Recognition of a TfoX/Sxy family protein by a helical minibinder

A site built from β-strands and loops poses a mixed chemical problem. A binder must cover exposed nonpolar side chains while providing partners for the charges and backbone groups that it takes away from water. Such a site was presented here by a TfoX/Sxy family protein from Flavobacterium frigidarium, possibly a single domain of it, and the binder was a 64-residue chain with three helices.

Target sequence: MPYNELLSIRITTILLENNCSFKEKKMFGGITFMINDKMCIGAMQDVIMLRVLPEFYDALLEENDVRPMDFIGRITAGFVYIDAEGFKAERQLKRWVAHGLDFA

Starting binder sequence: EETYEEKIARFLELAEQSPDADDVDFEELSEIAKEIMDETSDSETEDFEKAEFAAGMLGPLIRR

All structures and binding outcomes described here came from computation, not from measurement.

In the starting model, the binder's third helix lay across the target's strands, while its first two helices and the loop between them made further contacts. Each variant was made from the incumbent, the best design up to that point, and compared with it.

1. With S30R, K34E, E52Q and F53Y, predicted engagement with the target remained about steady. Binder F53 had rested on target M39, C40, I41, G42, M49, R51 and F79. Tyrosine occupied much the same place and added hydrogen bonds to target T32 and the backbone of I41 and G42. Binder R30 and E34 lay against target I72, but Q52 only grazed target F79, and binder S18 lost its backbone hydrogen bond to target F28. Gains and losses may have cancelled, and the incumbent stayed.

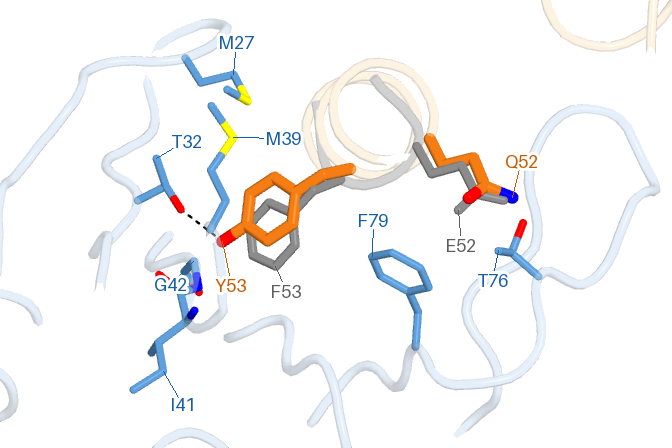
Binder F53Y and E52Q beside target M27, T32, M39, I41, G42, T76 and F79, with old side chains gray, new ones orange and target residues blue. Each close-up shows one of several predicted models, with close polar atoms joined by dashes; the text follows the consensus of the predictions, so the two can differ.

2. The binder carrying D20E, G56V and L61A was a weaker predicted hit than the incumbent. Binder G56 had formed a backbone hydrogen bond to target Y81. Valine exchanged this for contact with target M49, M69, T76 and F79, perhaps because a branched side chain kept the helix from approaching as closely. Binder A61 still reached target F28, and E20, like the aspartate before it, hardly met the target. The set was discarded.

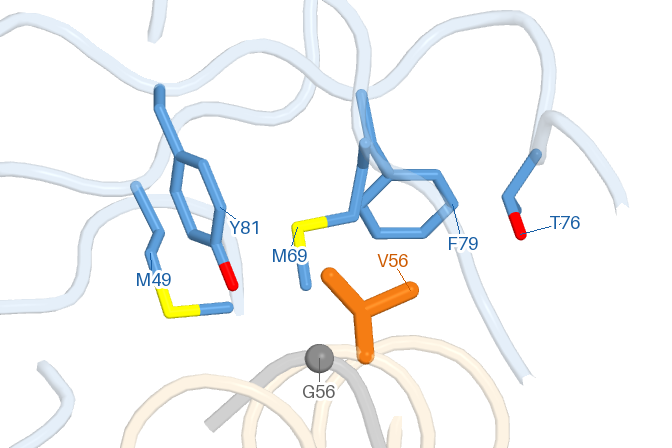
Binder G56V with target M49, M69, T76, F79 and Y81.

3. For K34F, E46N, E52Q and F53W together, predicted affinity improved over the incumbent. Binder W53 kept the contacts of phenylalanine, extended them to target T32 and L50, and hydrogen-bonded to T32. Tyrosine had also made that bond without a net gain, so any advantage of tryptophan may have lain in its broader ring. Binder N46 hydrogen-bonded to target D37, an acid that the former glutamate would have tended to repel. Binder F34 lay against target R74, and Q52 against target T76 and F79. Credit could not be divided, and all four substitutions were carried forward.

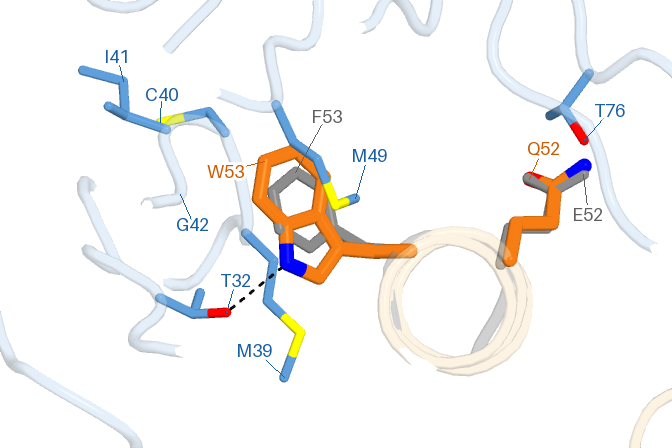
Binder F53W and E52Q with target T32, M39, C40, I41, G42, M49 and T76.

4. When A33P and Q52E were introduced, the predicted verdict was impairment. Binder position 33 still touched target F71, and position 52 still touched target T76 and F79. Elsewhere, binder V24 and L29 lost their hold on target F28. Proline lacks the amide hydrogen that a helix needs and may have distorted the second helix, although a cost from the restored charge at 52 could not be excluded. Neither substitution was kept.

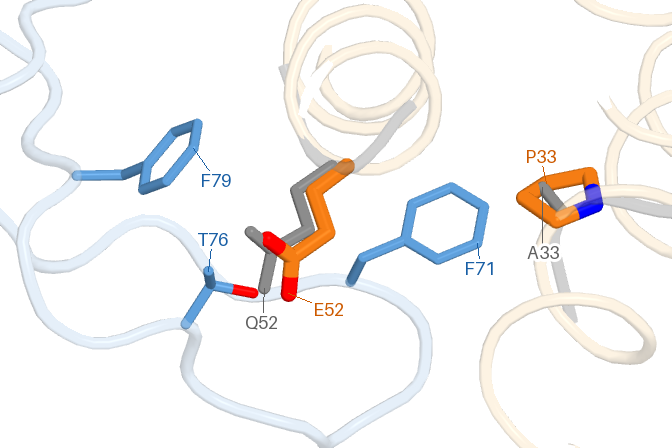
Binder Q52E and A33P with target F71, T76 and F79.

5. With A33Y, Q52H and L58V, predicted engagement faded sharply. No reliable bound arrangement emerged, so only the old contacts offered clues. Binder A33 and L58 had both touched target F71, and L58 had also met target F28. Tyrosine may have overfilled a space suited to alanine, while valine would shorten the reach of position 58. The part played by H52 was unknown, and the incumbent stood.

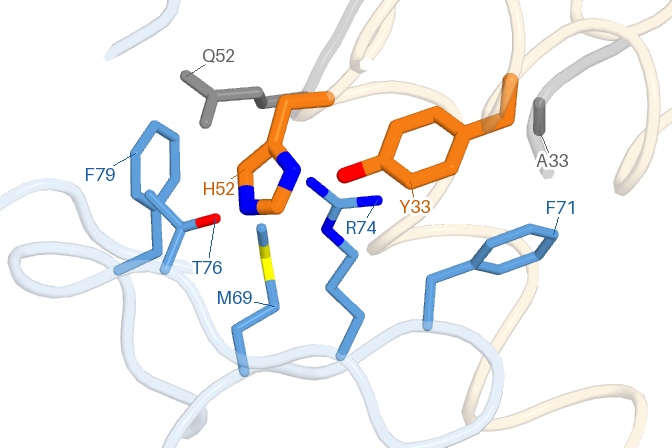
Binder Q52H and A33Y with target M69, F71, R74, T76 and F79.

6. The binder with E16S, F34L and K50E was a weaker predicted hit. Serine gave up the salt bridge from binder E16 to target K25. Charge reversal at binder 50 removed the bridge to target D37, although the new glutamate paired with K25 instead. Binder L34 kept contact with target R74. The replacement ion pair apparently did not make up for what was lost, which included the backbone bond from binder S18 to target F28. The variant was dropped.

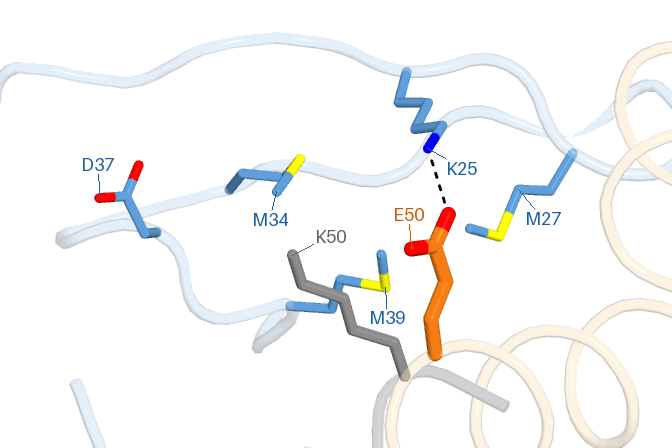
Binder K50E with target K25, M27, M34, D37 and M39.

7. For V24T and M57I, predicted affinity was greatly diminished. The complex could not be modelled with confidence. Binder M57 had reached among target M27, F28, G30, I31, M44 and M49, and binder V24 had touched target F28. Isoleucine branches next to the backbone and may not have followed the path of a flexible methionine, while threonine put a hydroxyl into a nonpolar contact. Either could have been responsible, and both were rejected.

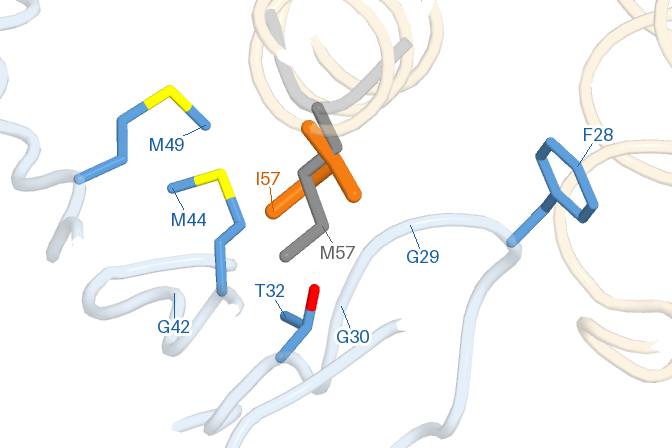
Binder M57I with target F28, G29, G30, T32, G42, M44 and M49.

8. When A54L, G59N and P60V were introduced, the predicted verdict was improvement. Binder A54 and G59 had scarcely reached the target. Leucine now nestled against target M27, F28 and M39, while asparagine hydrogen-bonded to target D70 and the backbone of D70 and I72, and lay against F71. Binder V60 kept the proline's contact with target M44 and added V47 and Y81. The set plausibly worked by filling vacant space with matching chemistry, and losing proline may also have steadied the helix. This variant became the incumbent.

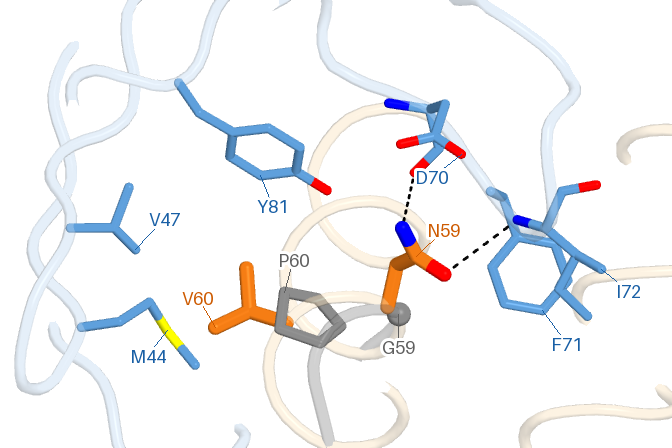
Binder G59N and P60V with target M44, V47, D70, F71, I72 and Y81.

9. With A15V, L29R and I62V, predicted engagement fell steeply. The model gave no dependable placement of the binder. Binder A15 and L29 had both bordered target F28, whereas I62 had only brushed target F71. Extra bulk at 15 and a charge at 29 could each have spoiled the nonpolar surroundings of F28, or the binder's own fold. The incumbent was retained.

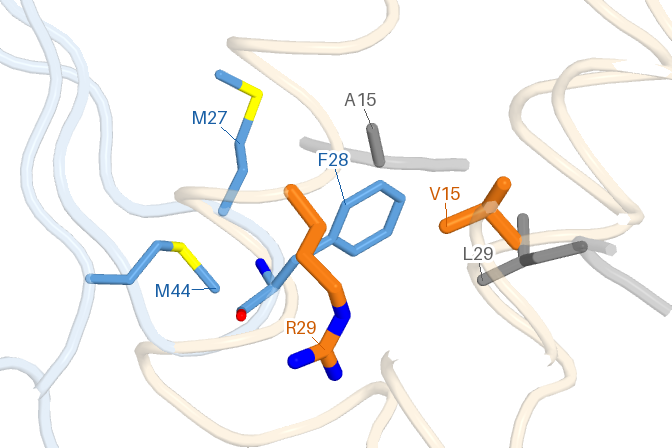
Binder A15V and L29R, laid onto the earlier design's pose, with target M27, F28 and M44.

10. The binder bearing P19N and E27A was a weaker predicted hit. Binder N19 kept the backbone hydrogen bond to target G29 and added one to F28, but lost the proline's contact with target K26. Binder position 27 had no persistent contact in either form. The contacts did not clearly explain the decline, though a loop deprived of proline may have paid more to become ordered. The pair was set aside.

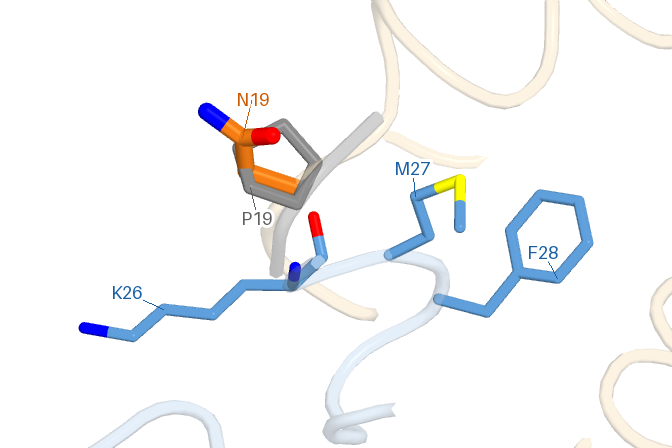
Binder P19N with target K26, M27 and F28.

11. For D20E, L54N and R64N, predicted affinity was diminished. Binder L54 had fitted against target M27, F28 and M39, but asparagine made only glancing contact with them, as expected of a polar amide among nonpolar groups. Binder positions 20 and 64 were peripheral before and after. The loss of leucine was the most evident cause, though it was not isolated, and the incumbent remained.

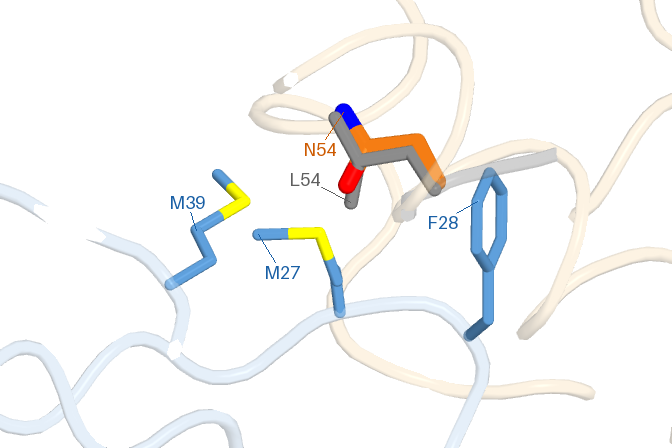
Binder L54N with target M27, F28 and M39.

12. When E13D and D23P were introduced, the predicted verdict was improvement. Neither position gripped the target: binder 13 stayed clear of it, and P23 just skimmed target F28. Binder D20, however, gained a backbone hydrogen bond to target G29, and binder I62 reached target I72, while some binder contacts with target F28 and F71 lapsed. The effect was probably indirect, with proline perhaps holding the loop in a shape suited to backbone pairing. Both substitutions were carried forward.

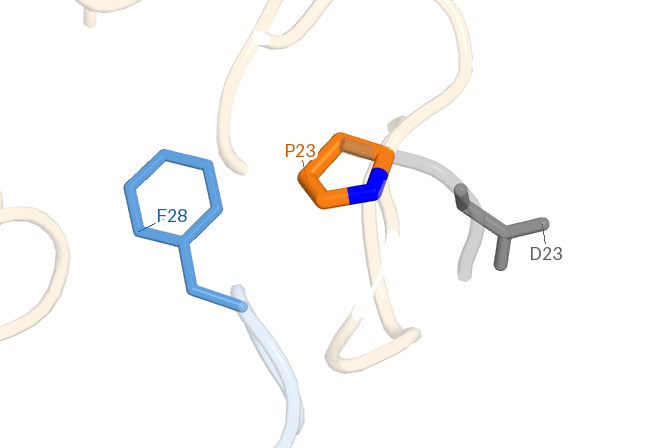
Binder D23P with target F28.

13. With D20E and V24A, predicted engagement faded markedly. Binder E20 lost the backbone bond to target G29, and farther away binder I62 left target F71 and I72. Binder V24 had no lasting target contact in this incumbent, so any cost of alanine probably arose within the binder. Every variant containing D20E had fared worse, suggesting that the shorter aspartate suited the loop, although the substitution was never tested alone. The incumbent held.

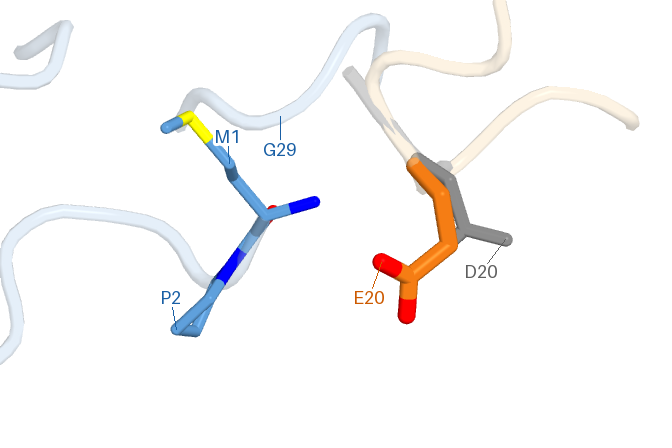
Binder D20E with target M1, P2 and G29.

14. The binder with E16D, P19N and R63K was a much weaker predicted hit. Binder D16 still formed a salt bridge with target K25, as did binder K63 with target D70. By contrast, binder N19 lost the backbone bond to target G29, and binder S18 lost its bond to target F28. With the ion pairs preserved, disturbance of the loop was the likelier explanation. None of the substitutions was adopted.

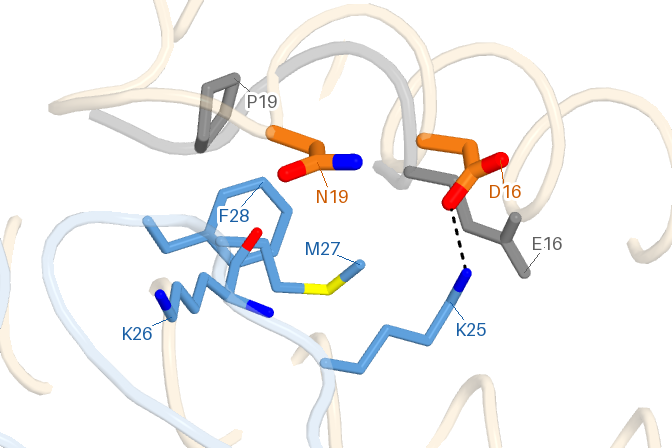
Binder P19N and E16D with target K25, K26, M27 and F28.

15. For P19N, L29M and R63K, predicted affinity was greatly diminished. Binder M29 kept the leucine's contact with target F28, but K63 no longer bridged to target D70. Binder N19 made no stable contact, and the backbone bonds from binder S18 and D20 to target F28 and G29 disappeared. This again pointed to the loop, and the incumbent was unchanged.

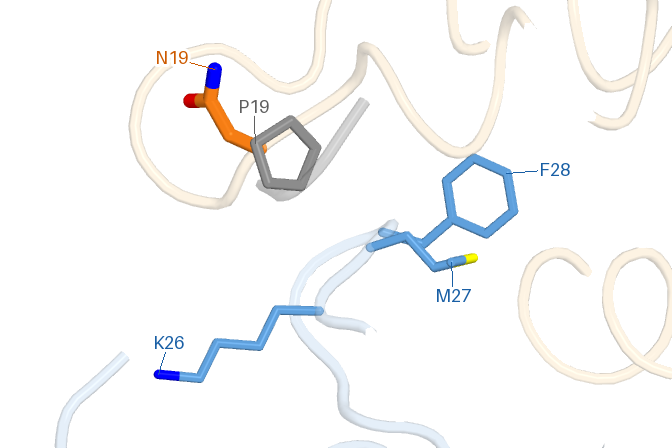
Binder P19N near target K26, M27 and F28.

16. When P19N and R64Q were introduced, the predicted verdict was severe impairment. Binder position 64 had no regular target contact with either side chain, while binder positions 18, 19 and 20 all lost their backbone bonds to target F28 and G29. This came close to isolating P19N. Together with the other variants containing it, the result suggested that proline organized the loop. The variant was rejected.

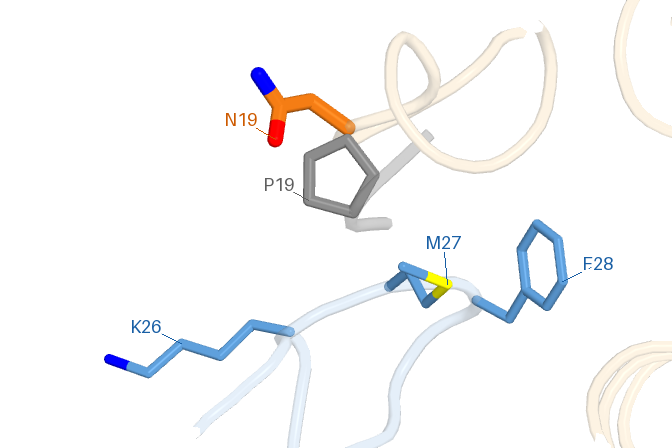
Binder P19N alongside target K26, M27 and F28.

The best design overall was variant 12, which combined E13D, D23P, K34F, E46N, E52Q, F53W, A54L, G59N and P60V. It was predicted to bind far better than the starting design, and its interface was modelled with confidence.

Final binder sequence: EETYEEKIARFLDLAEQSPDADPVDFEELSEIAFEIMDETSDSETNDFEKAQWLAGMLNVLIRR

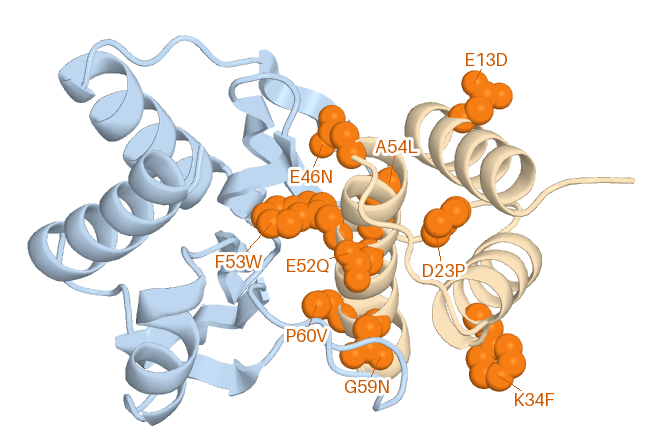
The whole final complex, with the target pale blue, the binder pale orange and the side chains that differ from the start shown as orange spheres.

The predictions favored a binder whose third helix carried most of the interface. It offered a broad aromatic side chain, tryptophan, at 53 to the target strands around T32, M39 and M49, with glycine at 56 beside target Y81 and flexible methionine at 57. Nonpolar side chains at binder 15, 29, 54, 58 and 61 surrounded target F28. Binder A33, M37, A55 and I62 met target F71, and binder V60 covered target M44, V47 and Y81.

At the margins, the favored binder placed hydrogen-bonding amides at 46 and 59 against target D37 and D70. It paired its E16, D38, E49, K50 and R63 with target K25, R74, R51, D37 and D70, respectively. Its loop, with prolines at 19 and 23 and aspartate at 20, presented backbone to target F28 and G29.

The predictions disfavored variants that removed proline 19, lengthened aspartate 20, put branched side chains at 56 or 57, put proline or bulk at 33, reversed the charge at 50, or brought polar groups to 29 or 54. Because substitutions always came in groups, these preferences remained inferences, of which the case for proline 19 was the best supported.